# Antibody mutations at an acidic site on a MerR family regulator

A lone tyrosine sits on a loop among the glutamates of this site on a MerR family transcriptional regulator, beside two helical isoleucines. The binder was an antibody Fv. All structures and binding effects described here were computed, and none was measured.

Target: MKHSPEFNDIIMSLDELISACGQERQWVIELIEENIIEYDVPEREQFTGYQLTTVRRASRLSRDFEASVPAIGLILELLAEVEQLRQLKRQLDMQAPVIEINIEHLK

Starting Fv: VH: EVQLVQSGAEVKKPGSSVKVSCKASGYTSTLATLHWVRQAPGQGLEWIGYISRSLGLIKYAQKFQGRVTLTSDKSTSTAYMELSSLRSEDTAVYYCARLLQPRRGMDVWGQGTTVTVSS VL: DIQMTQSPSSLSASVGDRVTITCRASEHIGKKLSWYQQKPGKVPKLLIYNANSLEEGVPSRFSGSGSGTDFTLTISSLQPEDVATYYCQHVTLSLSTFGQGTRLEIK

Computed backbone of the complex, before any changes:
Amino acid sequence: MKHSPEFNDIIMSLDELISACGQERQWVIELIEENIIEYDVPEREQFTGYQLTTVRRASRLSRDFEASVPAIGLILELLAEVEQLRQLKRQLDMQAPVIEINIEHLK
Amino acid sequence: EVQLVQSGAEVKKPGSSVKVSCKASGYTSTLATLHWVRQAPGQGLEWIGYISRSLGLIKYAQKFQGRVTLTSDKSTSTAYMELSSLRSEDTAVYYCARLLQPRRGMDVWGQGTTVTVSS
Amino acid sequence: DIQMTQSPSSLSASVGDRVTITCRASEHIGKKLSWYQQKPGKVPKLLIYNANSLEEGVPSRFSGSGSGTDFTLTISSLQPEDVATYYCQHVTLSLSTFGQGTRLEIK
């Protein structure tokens, strides 16, 4: 179950993040360099579960497509844009006006 | 509010070493990635290196490789820069600066420590 | 081993003028560039990060643009308090380099 507010309930260090996702340290650091993940608590250099979810998503892309980290970054950016466009489309589809006719005025 | 407070001015002889401290203070802050930058009189900013505890990384500019050592102490929220084999051209104001995210830039700077190297 | 070259080295402009300062990287750096303002006798102050993101508390007359190798800092309407030296900076988890600086004065 993924909720934006609930991603902040789990706080972890870099070592804990690496342990939770089972990835190479250098690869995770590259995700940070490319801004694919970022510190949620920068002063303590800590991450939330949202970042762990992103790391797992990046890991699947790496396995499934042998994608480099820069390519993963591009893919994730494009997927975010698609979701934004889908949300805009849903909003436009909901904007169709409903014409109300007051039956009392037809008497 | 986070502040970086540096140690006081130093006057050194050529060939000696200097160790500048940078203490993070304010609310319940801890050290983030700290960069060290210097500025010689009338000159621009020159990057020295950085230290990140969480990443386990210490990096130095090529010019300073072999002469600079960066360390930090989490228990005191203090970072240190030691520069050895001092020369007159090392006369500068030395700054520590905080980098919270790789692409966010250095948002908090220490007040600077003047190091004068003269015979 | 990246070099950052600012242009011009100095300039004078009148209050209200649009001012542009450029920064060129010796190789492609994406958007990994920050801009700083240093007033005489003061510590540097972050203005722009990630090439075009305005730091909190910085007046909206400041803006950044560019990607790759060519970057611009713009002051839309110069104010007297903007007298300073401006620096661009490339920063990664491997290295950082400042431009040589641009001194801005009021005519």

Numbering is sequential along each chain. Binder residues are marked VH or VL, and unmarked residues belong to the target.

## VH Thr33→Lys, VH Ser54→Arg and VL Leu93→Lys

VH Thr33 and VH Ser54 hydrogen-bonded to Glu45, the serine also making a backbone hydrogen bond with Arg25. VL Leu93 lay against Glu33, with a backbone hydrogen bond. Introducing all three mutations sharply lowered predicted affinity. No reliable pose emerged, so complementary charge was evidently not enough, though no single mutation could be blamed.

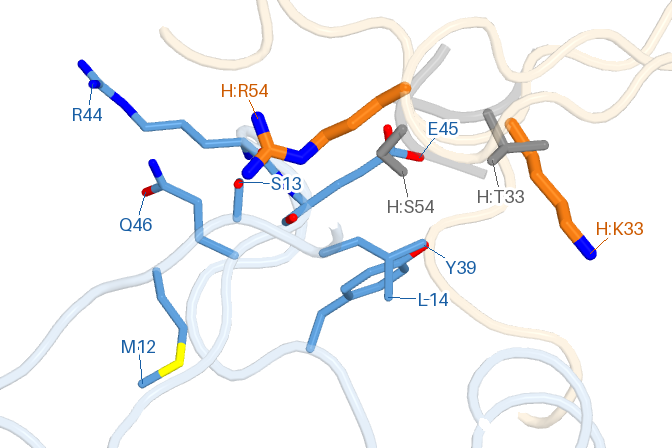
VH Thr33→Lys and VH Ser54→Arg overlaid on the earlier pose near Tyr39 and Glu45, with old side chains gray, new ones orange and target residues blue. Dashes in these pictures mark polar contacts in a single prediction; the text counts only contacts that most of the models share.

## VH Thr30→Lys

This CDR-H1 threonine only grazed Glu43. The lysine variant was predicted to bind worse. It also just brushed Glu43, forming no salt bridge, while VH Ala32 settled against Glu45. These contacts did not explain the loss.

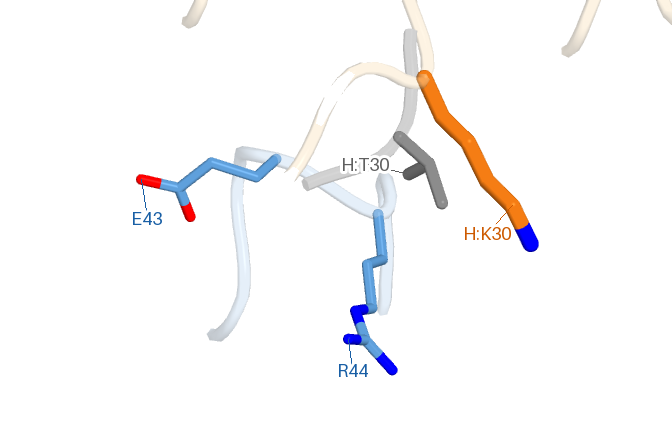
VH Thr30→Lys near Glu43 and Arg44.

## VH Pro102→Arg

The CDR-H3 proline packed against Ile32. Arginine here hurt modelled binding badly. The complex could not be placed with confidence, perhaps because a long, charged side chain suited neither the hydrophobic contact nor the loop's shape.

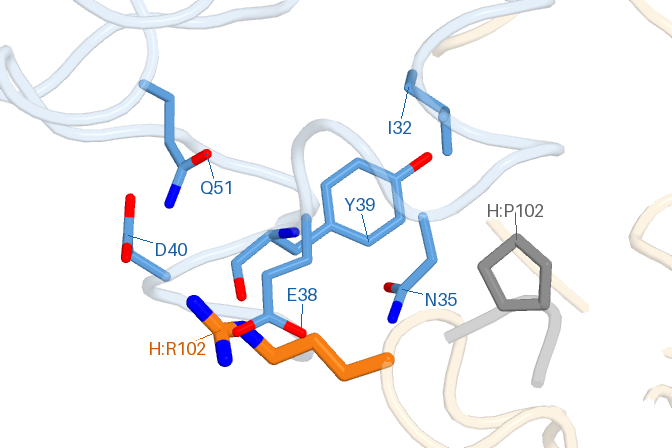
VH Pro102→Arg overlaid on the earlier pose near Ile32, Glu38 and Tyr39.

## VH Ser52→Arg

This CDR-H2 serine made only marginal contact with Glu45. Introducing arginine greatly reduced computed affinity. The pose became uncertain, suggesting too little room despite the nearby acid.

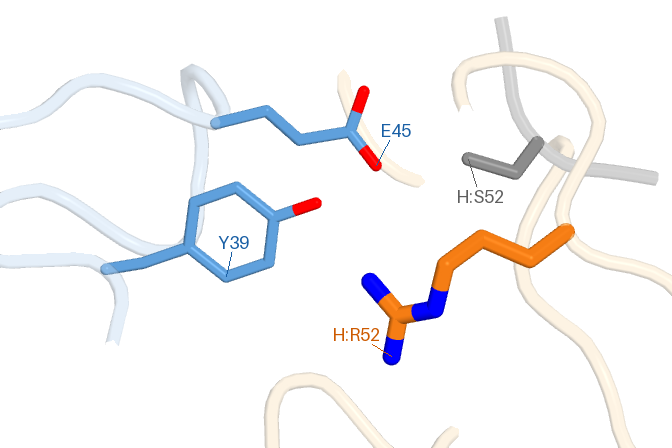
VH Ser52→Arg near Tyr39 and Glu45.

## VH Ser52→Leu

The same serine, at the fringe of Glu45, became leucine. This variant was expected to bind much worse. It too lacked a dependable pose. With charged and neutral replacements both disfavored, size was the likely common problem.

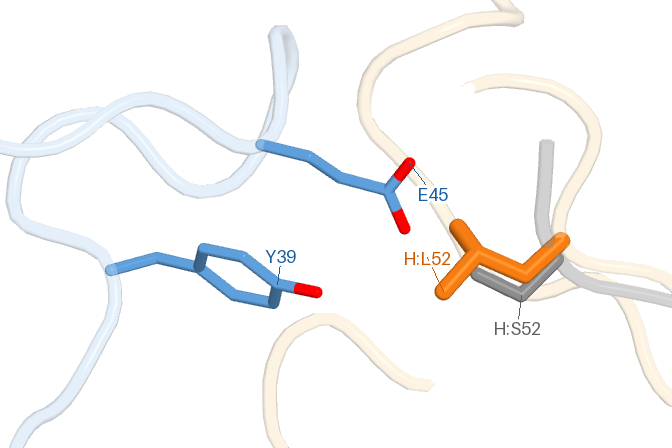
VH Ser52→Leu overlaid on the earlier pose near Tyr39 and Glu45.

## VH Ala32→Leu

The CDR-H1 alanine lightly touched Glu43 and Glu45. Leucine neither helped nor hurt predicted binding, and was not kept. It found no lasting contact, so its bulk was apparently tolerated but unused.

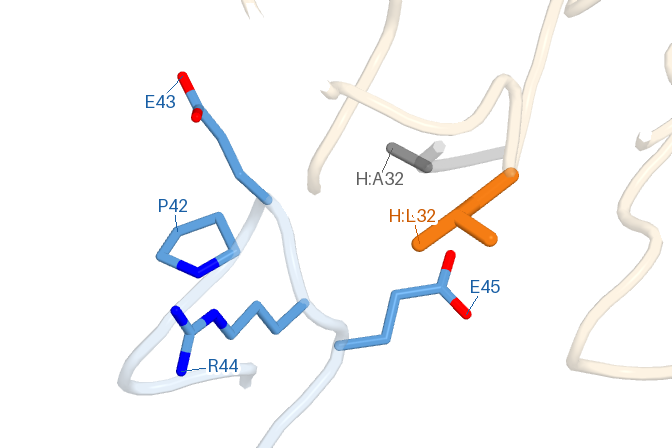
VH Ala32→Leu near Glu43 and Glu45.

## VH Pro102→Phe

The proline resting on Ile32 was replaced with an aromatic residue. Introducing phenylalanine cut modelled affinity steeply. As with arginine, no trustworthy pose resulted, implying that proline's compactness or backbone constraint mattered beyond hydrophobicity.

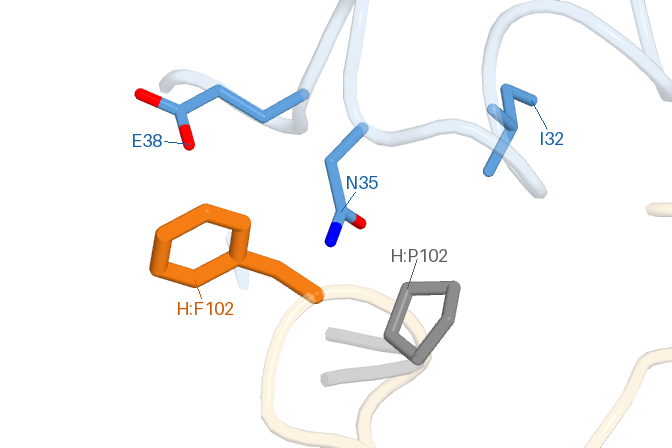
VH Pro102→Phe near Ile32, Asn35 and Glu38.

## VL Thr92→Ser

This CDR-L3 threonine skimmed Glu33. The serine variant was predicted to bind better and became the running best. Its contact stayed faint, leaving the gain unexplained, although losing a methyl group may have given the hydroxyl more freedom.

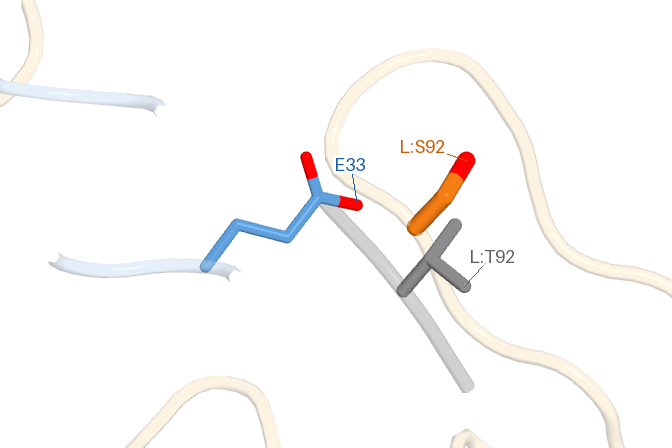
VL Thr92→Ser beside Glu33.

## VH Thr28→Val, VH Leu55→Ile and VL Leu93→Ser

VH Thr28 packed against Glu43. VH Leu55 and VL Leu93 lay on Ile29 and Glu33 respectively, with backbone hydrogen bonds to Arg25 and Glu33. Together the mutations severely hurt computed binding. No convincing pose remained. Altered packing at either leucine could have contributed, but the effects were inseparable.

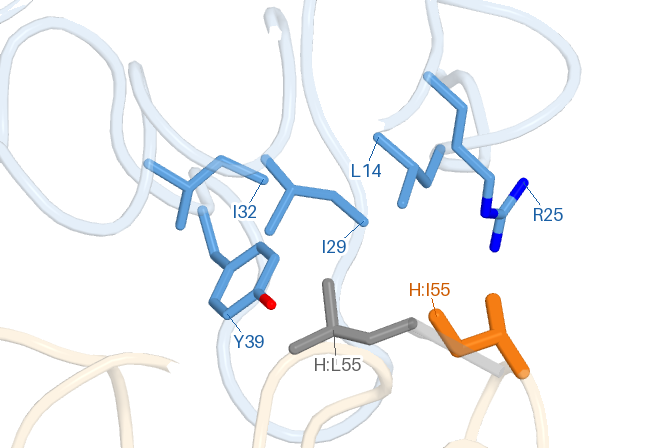
VH Leu55→Ile overlaid on the earlier pose near Arg25, Ile29 and Ile32.

## VH Ala32→His

The alanine had slight contact with Pro42, Glu43 and Glu45. Introducing histidine left predicted affinity about the same, and the running best stood. The ring packed against Glu43 and hydrogen-bonded to its backbone, but VH Leu55 lost Ile29 and VH Pro102 lost Glu33, possibly cancelling the benefit.

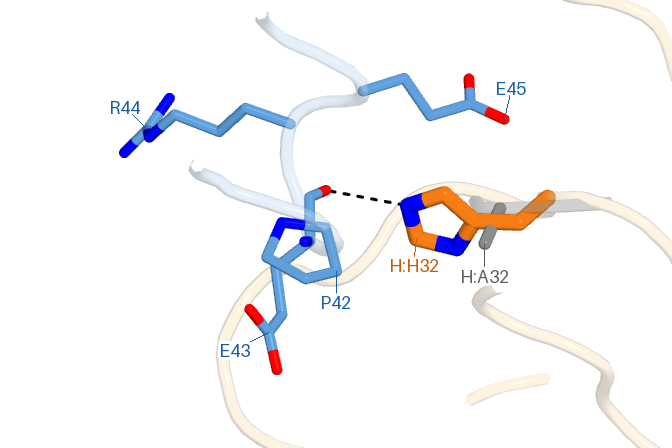
VH Ala32→His near Pro42, Glu43 and Glu45.

## VH Thr30→Lys, VH Ala32→His and VL Ser94→His

In the running best, VH Thr30 hydrogen-bonded to the Glu43 backbone, VH Ala32 grazed the same stretch, and VL Ser94 had no stable contact. The triple variant bound better in the model, and all three mutations were carried forward.

VL His94 packed against Glu33, whereas VH Lys30 held no contact and VH His32 only brushed Glu45. CDR-H3 gained packing on Glu33, Glu38 and Tyr39, although VH Pro102 left Glu33, VH Arg103 lost packing on Glu34 and VH Leu55 left Ile29. Neither VH mutation had helped alone, which pointed to VL His94 or a combined effect.

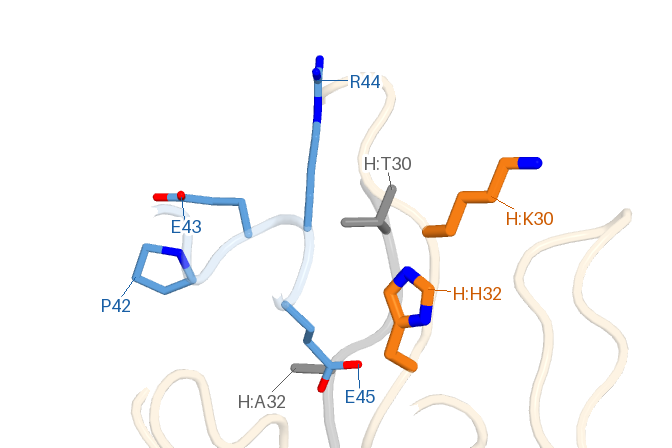
VH Thr30→Lys and VH Ala32→His near Glu43, Arg44 and Glu45.

## VH Ser54→Ile

The serine packed against and hydrogen-bonded to Glu45, and made a backbone hydrogen bond with Arg25. Isoleucine was very damaging to predicted binding. The pose was no longer well defined, plausibly because a branched hydrocarbon replaced a small hydrogen-bond donor beside a carboxylate.

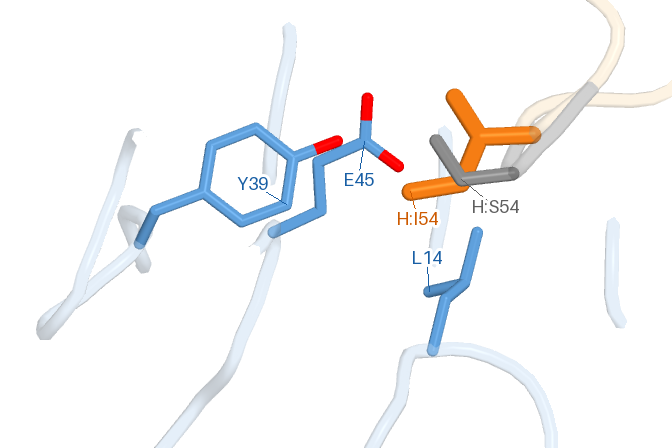
VH Ser54→Ile near Leu14, Tyr39 and Glu45.

## VL Ser92→Lys

By this stage the serine hydrogen-bonded to Glu33. Introducing lysine greatly lowered expected affinity. It formed a salt bridge with Glu34, but the pose shifted. CDR-H2 picked up Ile32 and Glu33 while losing its backbone hydrogen bonds with Arg25, and VH Gln101 left Glu38. The ion pair apparently could not repay that displacement.

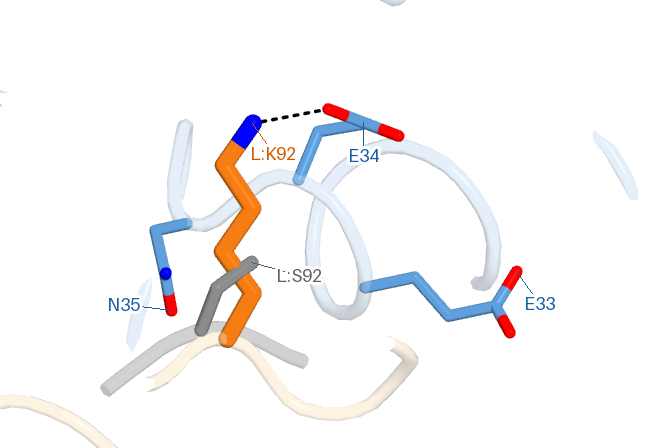
VL Ser92→Lys near Glu33 and Glu34, with the old binder overlaid on the new pose.

## VH Leu34→Ile

This CDR-H1 leucine had no persistent target contact. The isoleucine variant was computed to bind better and became the running best. It also stayed clear of the target, but VH Lys30 now packed against Arg44 and Glu45 and formed a salt bridge with Glu45. The mutation probably acted indirectly, by repositioning the loop.

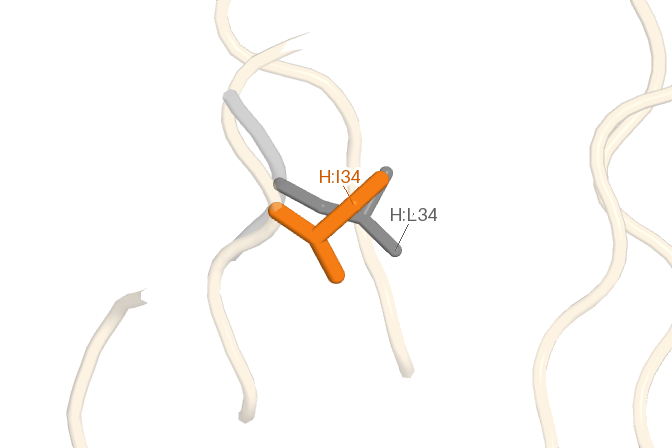
VH Leu34→Ile, with no target residue close enough to be drawn.

## VH Leu31→Met, VL Ser92→Gly and VL Leu93→Ala

VH Leu31 grazed Glu45, VL Ser92 hydrogen-bonded to Glu33, and VL Leu93 covered Ile32 and Glu33 with a backbone hydrogen bond to the latter. The combination hurt predicted binding heavily.

The methionine remained peripheral, the glycine lost contact, and the alanine kept only packing on Glu33. New contacts arose from CDR-H2 and CDR-H3, but VH Lys30 lost its salt bridge and VH Ser54 its hydrogen bond to Tyr39. Trimming CDR-L3 was a plausible cause, though it was not isolated.

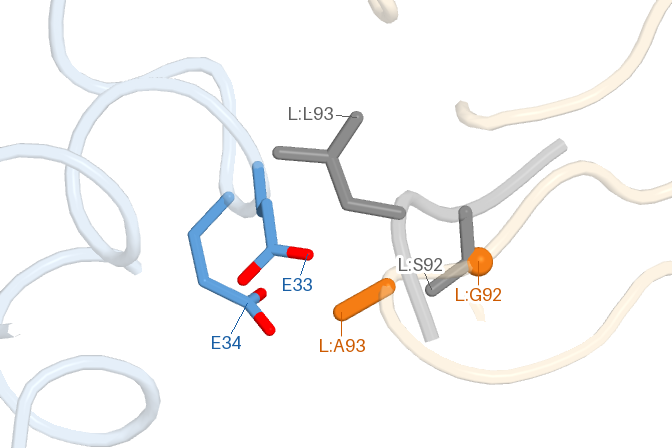
VL Ser92→Gly and VL Leu93→Ala near Glu33 and Glu34, with the old binder overlaid on the new pose.

## VH His32→Asn

The histidine now packed against Glu43 and Glu45 and hydrogen-bonded to the Glu43 backbone. Introducing asparagine lowered modelled affinity. The hydrogen bond survived but the packing did not. VH Leu100 gained Glu43, while VH Lys30 lost packing on Glu45 and VH Leu55 on Ile29. The ring seemed useful in this background, although it had been neutral earlier.

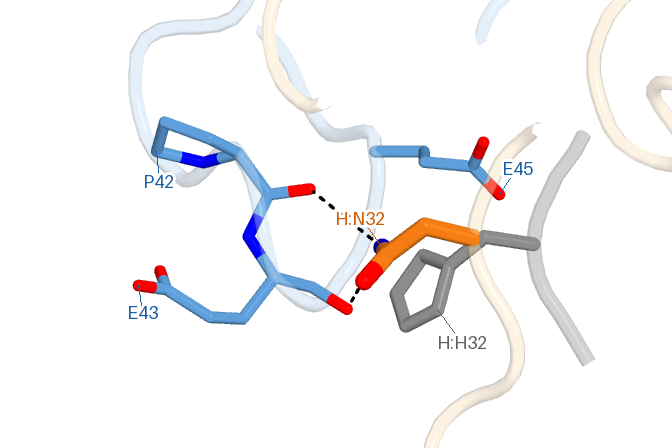
VH His32→Asn near Pro42, Glu43 and Glu45.

## VL His94→Ser

This histidine hydrogen-bonded to Glu30 and lay against Glu33. The reverted variant was predicted to bind worse. Serine reached neither glutamate, and the contacts of VL Ser92 with Glu33, VH Leu55 with Ile29 and VH Gln101 with Glu38 also disappeared. This isolated a contribution from histidine, probably through its reach and hydrogen bonding.

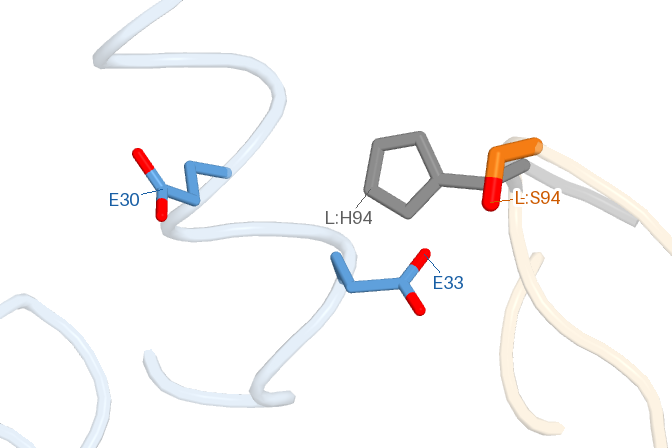
VL His94→Ser near Glu30 and Glu33.

## VH Leu57→Val

The CDR-H2 leucine packed against Ile29. Valine hurt computed binding. It made no steady contact, VH Leu55 also left Ile29, and VL His94 lost its bond to Glu30. Valine was probably too short for this hydrophobic patch.

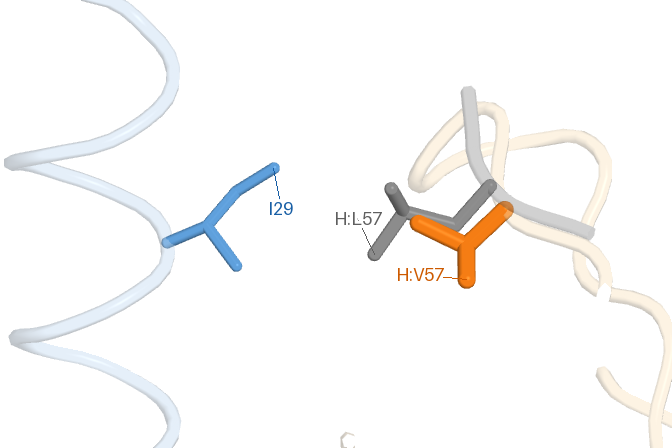
VH Leu57→Val near Ile29.

## The best design and what the target favored

The best design carried VH Thr30→Lys, VH Ala32→His, VH Leu34→Ile, VL Thr92→Ser and VL Ser94→His. It was predicted to bind far better than the starting Fv, with a confidently modelled interface.

Final Fv: VH: EVQLVQSGAEVKKPGSSVKVSCKASGYTSKLHTIHWVRQAPGQGLEWIGYISRSLGLIKYAQKFQGRVTLTSDKSTSTAYMELSSLRSEDTAVYYCARLLQPRRGMDVWGQGTTVTVSS VL: DIQMTQSPSSLSASVGDRVTITCRASEHIGKKLSWYQQKPGKVPKLLIYNANSLEEGVPSRFSGSGSGTDFTLTISSLQPEDVATYYCQHVSLHLSTFGQGTRLEIK

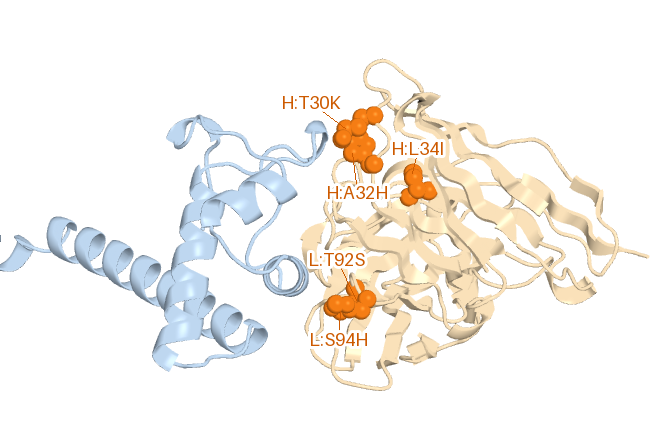
The final complex, with the target pale blue, the binder pale orange and side chains that differ from the start as orange spheres.

The predictions favored precisely sized polar residues around the glutamates. On one side, Glu43 and Glu45 were met by VH His32, VH Ser54 and VH Lys30, with VH Ile34 apparently supporting the loop. On the other, Glu30, Glu33 and Glu34 were met by VL His94, VL Ser92 and VL Lys32, with VH Arg103 also on Glu33.

Between them, the models favored leucines at VH 55, VH 57 and VL 93 and proline at VH 102, covering Ile29 and Ile32, though only VH 57 and VH 102 were tested singly. VH Gln101 and VH Pro102 lay against Tyr39, and VH Arg104 paired with Glu38.

The predictions argued against enlarging the serines at VH 52, VH 54 and VL 92, replacing VH Pro102, or shortening VH Leu57. They also disfavored adding positive charge simply because the site was acidic: the only added lysine that was kept formed its salt bridge after its surroundings had changed.